The binder, a nanobody, covers a mostly helical patch on non-specific lipid-transfer protein 3 from Brassica napus. The patch is rich in glycine and alanine, and runs into a loop bearing leucine and proline. All structures and outcomes here are computed predictions, and none has been measured.

Target sequence: ALSCGTVSGNLAACIGYLTQNGPVPTACCSGVTSLNNMARTTPDRQQACRCLVGAANALPTINVARAAGLPKACGVNIPYKISKTTNCNSVK

Starting binder: QLQLVESGGGLVQAGGSMRLSCAASGSVTDYYVGWHRQAPGKQRELVAAIIFEGIYYDDSVKGRFTISRDNTKNTVYLQMNSLKVEDTAVYYCARNLDADSSKNYWGQGTQVTVSS

The predicted pose of the binder on its target:
């Protein structure tokens, strides 16, 4: 099962981009791609969603617009936006 | 109510080491622990964080600073090695108990001064 530790570990390189200014690091996009590839089932995608929403809520200086745009910035297609309020139960 | 106490700051010469501590007033499980710093006239910036089990370091401190925690003491540490004058700032500990909440608890800050 996909753990929030695995989710946050794959996205650790993204934290600087999400909380401060600057370009998206290559390592960040590698992590986004890896996480997307790991989330193969609907339950996995819902769990990844919950971890991401939790992280977005916990991170005190997060730029929500950068978080929502991160998949597109990395060329990863996901059918929902990451936000502090995303309904993860509706993720397919 | 969770209370956070930072300690360990002070004056140190460039190249030196220092360890900051952030103790919580009760038994806690953190979803987020982070060290932020603010130099005079600058915005507070994230230095290092543990989010769930993922660890982040700002590029300016990577390889020099290490964040860690001791759950048996409800304490988070920031080990700072190879300190530079530009590391001078007030260092704040921030912790979030509930990942579904935007509420962060902040310490009052501990001054770190690095002299040349």
């Amino acid at each position: 099962a996909l753990s929030c530790g695995t989710v946050s570990g794959n996205l650790a390189a993204c934290i600087g981009y999400l909380t401060q200014n600057g370009p998206v690091p290559t390592a960040c996009c590698s992590g986004v791609t890896s996480l997307n590839n790991m989330a193969r089932t609907t339950p996995d995608r819902q769990q990844a969603c919950r971890c991401l929403v939790g992280a977005a809520n916990a991170l005190p200086t997060i730029n929500v617009a950068r978080a929502a745009g991160l998949p597109k910035a990395c060329g990863v297609n996901i059918p929902y936006k990451i936000s502090k309020t995303t309904n993860c139960n509706s993720v397919k | 109510q969770l209370q956070l106490v930072e300690s360990g700051g002070g004056l140190v010469q460039a190249g030196g080491s220092m360890r900051l501590s952030c103790a919580a007033s009760g038994s806690v499980t953190d979803y987020y622990v982070g060290w932020h710093r603010q130099a005079p006239g600058k915005q507070r910036e994230l230095v290092a964080a543990i989010i769930f089990e993922g660890i982040y370091y700002d590029d300016s401190v990577k390889g020099r600073f290490t964040i860690s925690r001791d759950n048996t003491k409800n304490t988070v540490y920031l080990q700072m090695n190879s300190l530079k004058v530009e590391d001078t700032a007030v260092y704040y500990c921030a912790r979030n108990l509930d990942a579904d909440s935007s509420k962060n608890y902040w310490g009052q800050g501990t001054q770190v001064t690095v002299s040349s």

Residues are numbered sequentially along each chain, without an antibody numbering scheme. The CDRs are the binder's three variable loops.

Problem. The first mutant is Y32L/N96W/A99S/N104F. Binder Y32 in CDR1 lies against target A58, L59 and P60. In CDR3, N96 rests on target A58, A99 grazes target G54 and N57, and N104 touches target P60 and hydrogen-bonds to the A58 backbone. How does it compare with the start?

Solution. It ranks far lower and is dropped. The model cannot place it reliably, and no single edit can be blamed.

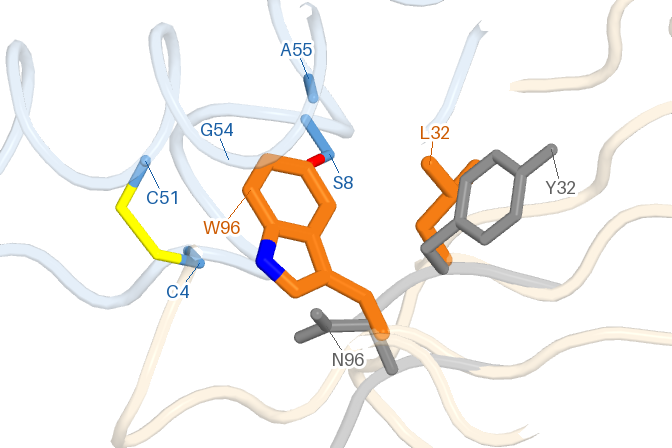
N96W and Y32L near target S8, G54 and A55, with the old binder overlaid on the new pose, old side chains gray, new ones orange and target residues blue. Each close-up shows one of several predicted models, with close polar atoms joined by dashes; some don't hold up in repeat predictions, and the text doesn't count them.

Problem. Binder G54 in CDR2 hydrogen-bonds through its backbone to target S8. What does G54E do?

Solution. It is predicted to impair binding, and the pose becomes uncertain. A long, charged side chain may fit poorly so near the helix.

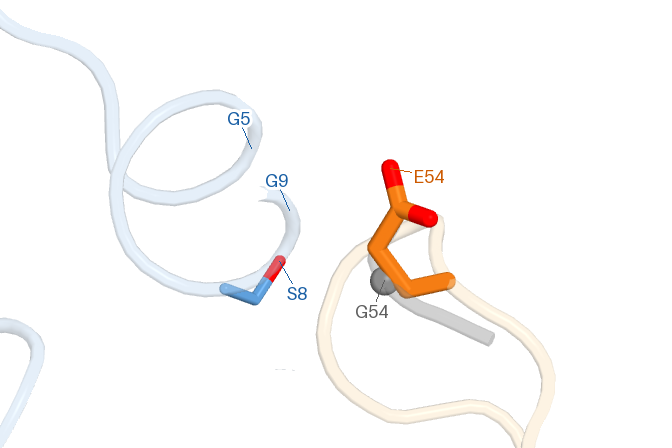
G54E beside target G5, S8 and G9.

Problem. Binder S101 in CDR3 only brushes target N57. How does S101Y fare?

Solution. It ranks about level and is not kept. The tyrosine lies against target G54 and N57, while elsewhere the hydrogen bond to target Q20 passes from binder Y56 to the binder L46 backbone. Gains and losses may cancel.

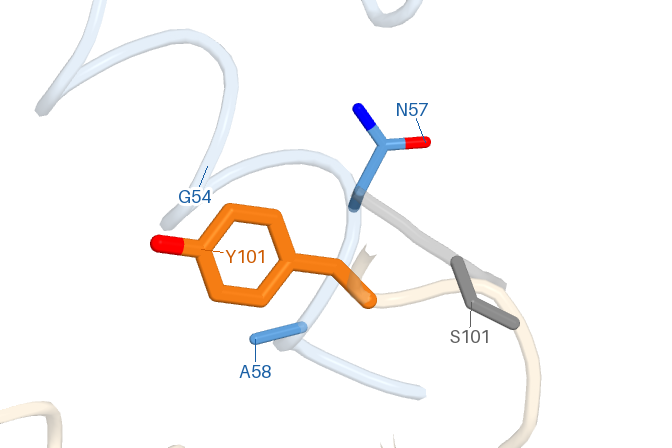
S101Y with target G54, N57 and A58.

Problem. Binder N96 rests on target A58. What follows from N96I alone?

Solution. The mutant is far less likely to bind, by the model, and has no dependable pose. Isoleucine's branching or lack of polarity may unsettle CDR3.

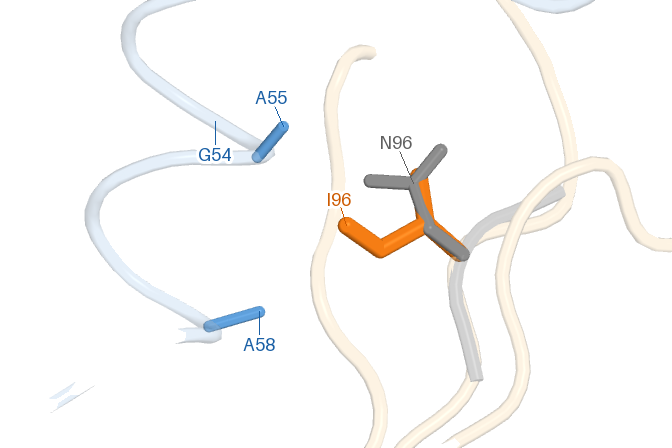
N96I near target G54, A55 and A58, with the old binder overlaid on the new pose.

Problem. Binder F52 in CDR2 covers target C4, S8, G54 and A55. Binder N96 and N104 meet target A58, and binder A99 skims target G54 and N57. How does F52L/N96P/A99S/N104H compare?

Solution. It is far inferior by the score, so the start remains the best design so far. Without a trustworthy pose, contacts cannot show which edit matters.

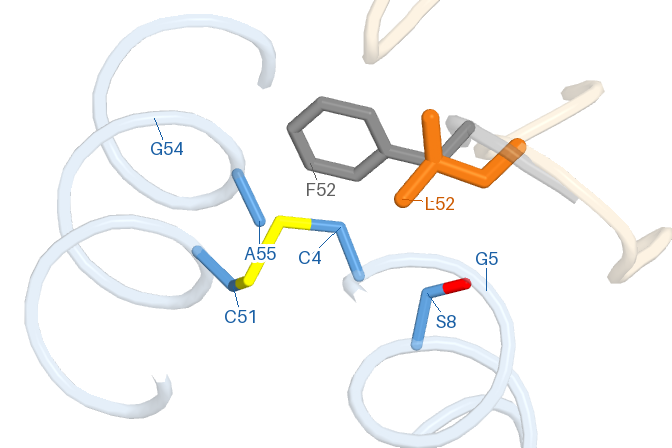
F52L among target C4, S8, G54 and A55.

Problem. Binder A99 lies at the fringe of target G54 and N57. What does A99S do by itself?

Solution. The ranking hardly moves, and alanine stays. Serine is just as peripheral. Binder S102 gains a hydrogen bond to target K84, perhaps offsetting contacts that CDR2 loses with target G5 and S8.

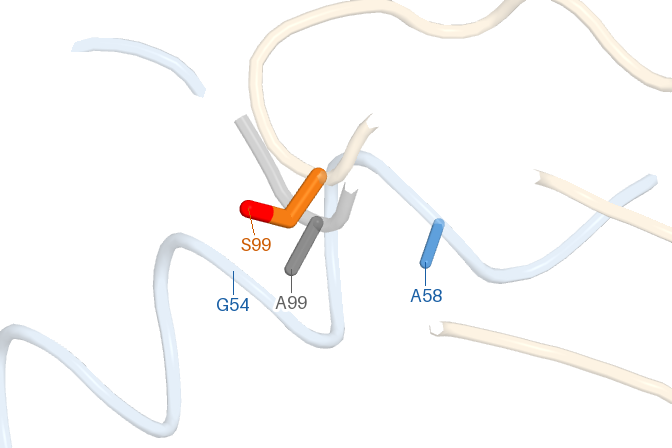
A99S near target G54 and A58.

Problem. Binder G54 meets target S8 through its backbone alone. How does G54A fare?

Solution. It ranks slightly higher and becomes the best design so far. Packing against target S8 replaces the hydrogen bond. A methyl group plausibly fits a space that cannot accept glutamate.

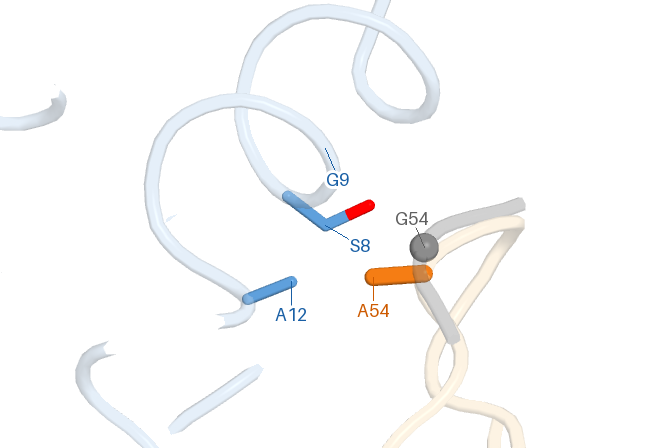
G54A facing target S8, G9 and A12.

Problem. With G54A carried forward, binder S101 still just reaches target N57. What does S101L change?

Solution. Predicted binding is essentially unchanged, and the edit is set aside. Leucine meets target G54, but binder F52 leaves target G54 and A55, which suggests an even trade.

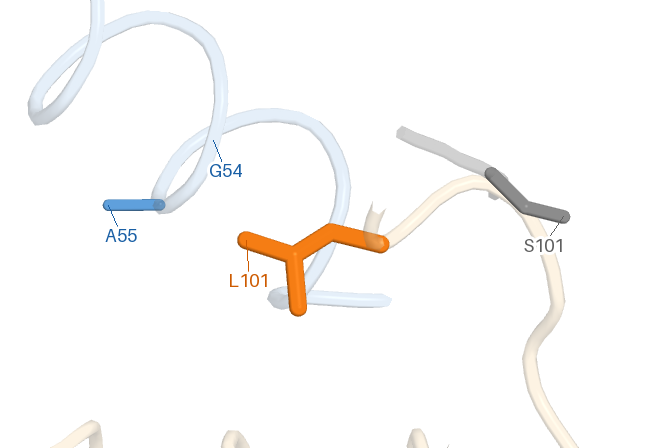
S101L beside target G54 and A55.

Problem. In the best design so far, binder N104 leans on target P60. What is the effect of N104M?

Solution. It is predicted to impair binding severely, and no reliable pose emerges. Methionine lacks a side-chain hydrogen-bond donor, which may matter beside the target's exposed backbone.

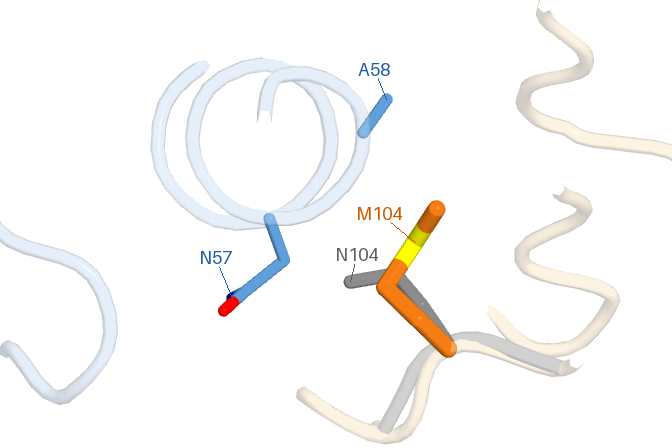
N104M near target N57 and A58, with the old binder overlaid on the new pose.

Problem. N104H replaces the same binder asparagine on target P60. How does it rank?

Solution. Slightly superior by the score, it is carried forward. Histidine sits against target A58 and P60 and hydrogen-bonds to the backbone of target N57 and A58. Its ring probably suits this spot by offering both a flat face and polar nitrogens.

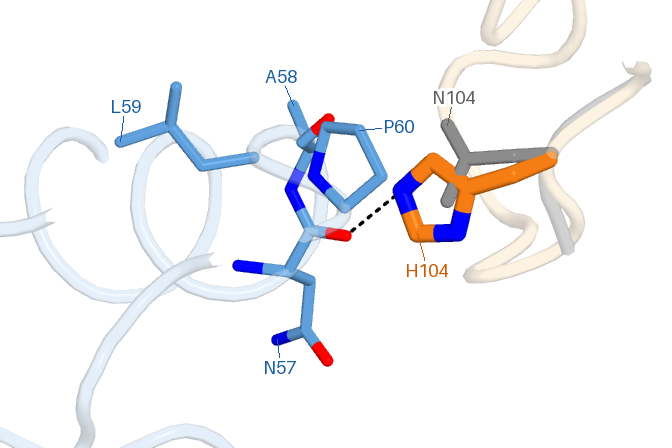
N104H with target N57, A58, L59 and P60.

Problem. Binder T29 and V33 in CDR1 have no lasting target contact, binder A54 rests on target S8, and binder N96 now only grazes target N57 and A58. What about T29S/V33G/A54G/N96P?

Solution. The mutant ranks lower and is discarded. Proline reaches target A58, but the restored glycine scarcely meets target S8, and binder Y32 leaves target P60. Losing the methyl group and constraining CDR3 may both contribute, though the edits are not separated.

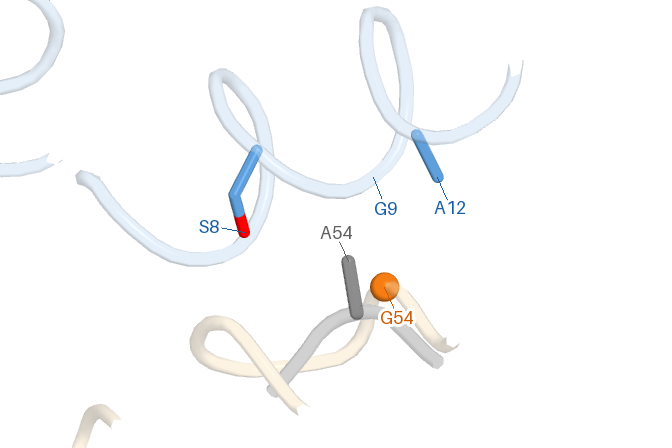
A54G opposite target S8, G9 and A12.

Problem. Binder H104 bonds to the backbone of target N57 and A58 and touches target P60. How does H104L fare?

Solution. By the model, binding becomes far less likely, with no settled pose. Leucine, like methionine, cannot make those bonds, which supports the inference that this position needs a donor.

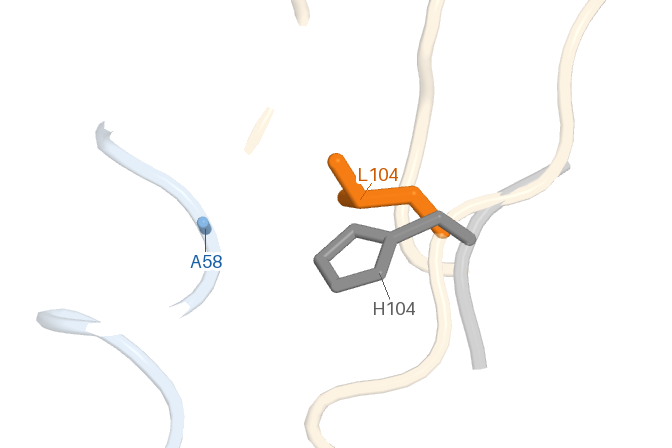
H104L near target A58, with the old binder overlaid on the new pose.

Problem. Binder I51 in CDR2 contacts target I15 and L59, and its backbone hydrogen-bonds to target S8. What does I51Y do?

Solution. It is predicted to improve binding and joins G54A and N104H in the best design so far. Tyrosine keeps the backbone bond, lies across target S8, A55 and A58, and hydrogen-bonds to the A55 backbone. These gains apparently outweigh binder H104 losing its bond to target N57 and its packing on A58.

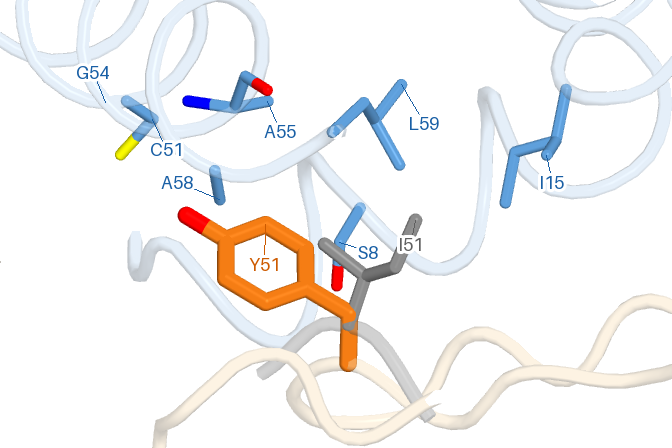
I51Y among target S8, I15, A55, A58 and L59.

Problem. Binder L97 in CDR3 makes no persistent contact with the target. What happens with L97S?

Solution. The mutant is slightly inferior by the score, so leucine stays. Serine also has no stable contact, and binder Y56 loses its hydrogen bond to target Q20. The effect is presumably indirect, perhaps through loop shape.

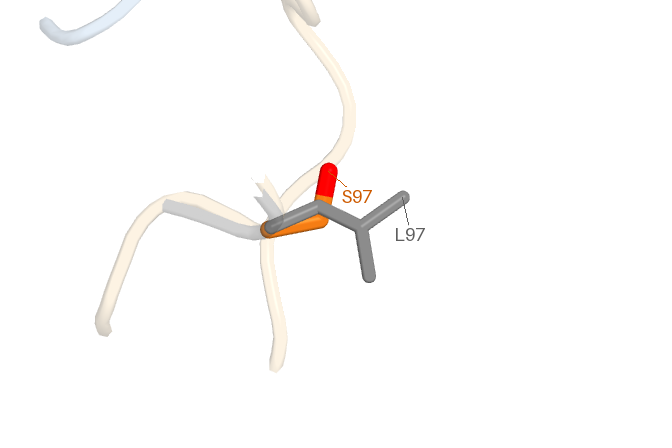
L97S, with no target residue near enough to draw.

Problem. Binder Y51 contacts target S8, A55 and A58, binder F52 covers target C4 and G5, binder S101 brushes target N57, and binder V33 has no regular target contact. How does V33G/Y51L/F52L/S101L compare?

Solution. It ranks far higher, and all four edits are kept. Binder L51 retains the backbone bond to target S8 and nestles against target I15, A55 and L59. Binder L52 still covers target C4 and G5, while binder L101 spans target G54, N57 and A58. Binder Y31 also settles onto target G54 and A58.

The leucines may jointly fit this largely nonpolar surface more closely, and glycine may let CDR1 shift. No edit earns the credit alone: S101L was neutral in an earlier design, and V33G and F52L each appeared in a lower-ranking combination.

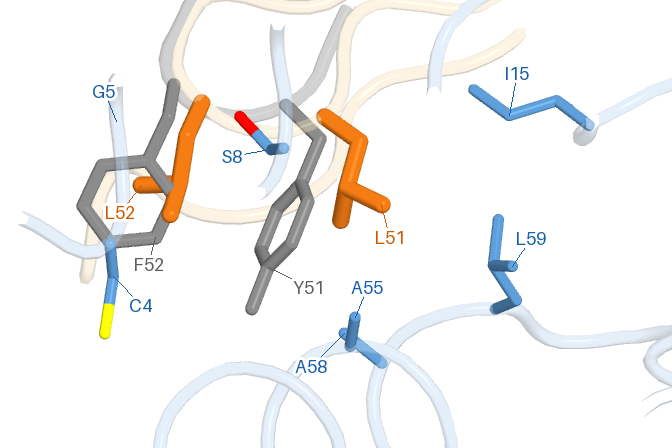
Y51L and F52L with target C4, G5, S8, I15, A55 and L59.

Problem. Binder Y31 in CDR1 now lies on target G54 and A58. What is the effect of Y31E?

Solution. The mutant is about as likely to bind, by the model, and is not adopted. Glutamate holds no steady contact, and binder L51 slips off target I15. The contacts do not explain why these losses cost so little.

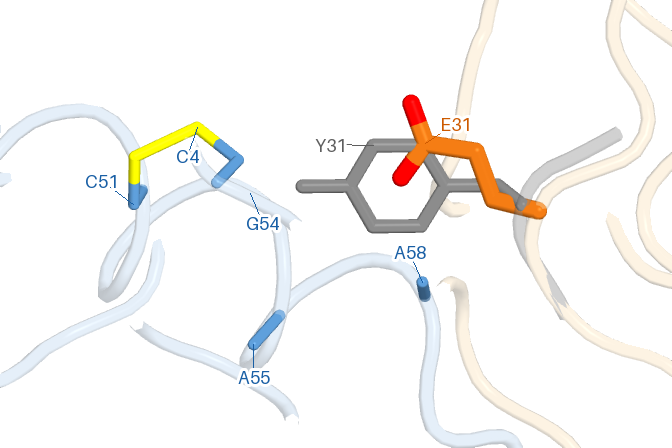
Y31E near target C4, G54, A55 and A58.

The best design overall is V33G/I51L/F52L/G54A/S101L/N104H. It ranks far higher than the start, and its interface is predicted with confidence.

Final binder: QLQLVESGGGLVQAGGSMRLSCAASGSVTDYYGGWHRQAPGKQRELVAAILLEAIYYDDSVKGRFTISRDNTKNTVYLQMNSLKVEDTAVYYCARNLDADLSKHYWGQGTQVTVSS

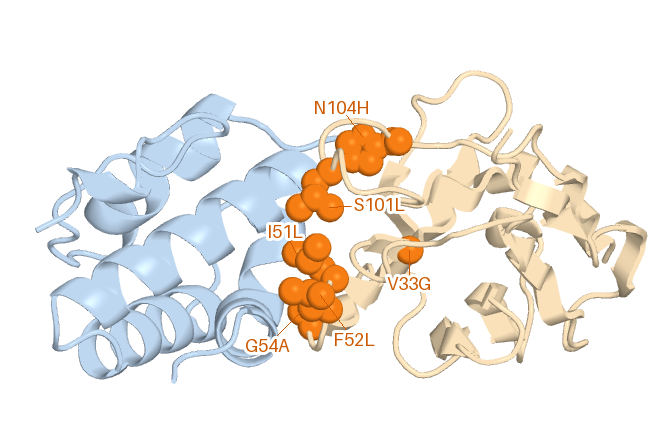
The final complex, with the target pale blue, the binder pale orange and side chains that differ from the start as orange spheres.

For this target, the predictions favor close nonpolar packing on the helices, anchored by a few hydrogen bonds. In the binder's CDR2, position 51 bonds through its backbone to target S8 and does well as tyrosine, or as leucine alongside binder G33, L52 and L101. Binder position 54 slightly prefers alanine to glycine. Binder Y56 covers target I15 and G16 and bonds to Q20, while binder Y32 and W106 lie against target P60, though none of these three is tested alone.

In CDR3, the model favors a hydrogen-bond donor at 104, with histidine the best tried, facing the backbone of target N57 and A58. It also favors keeping binder N96 and, mildly, L97. It disfavors methionine or leucine at binder position 104, isoleucine at 96 and glutamate at 54, while binder positions 31, 99 and 101 tolerate the single edits tried. Added contact does not by itself promise better predicted binding, and an edit that does little alone can still belong to a favored combination.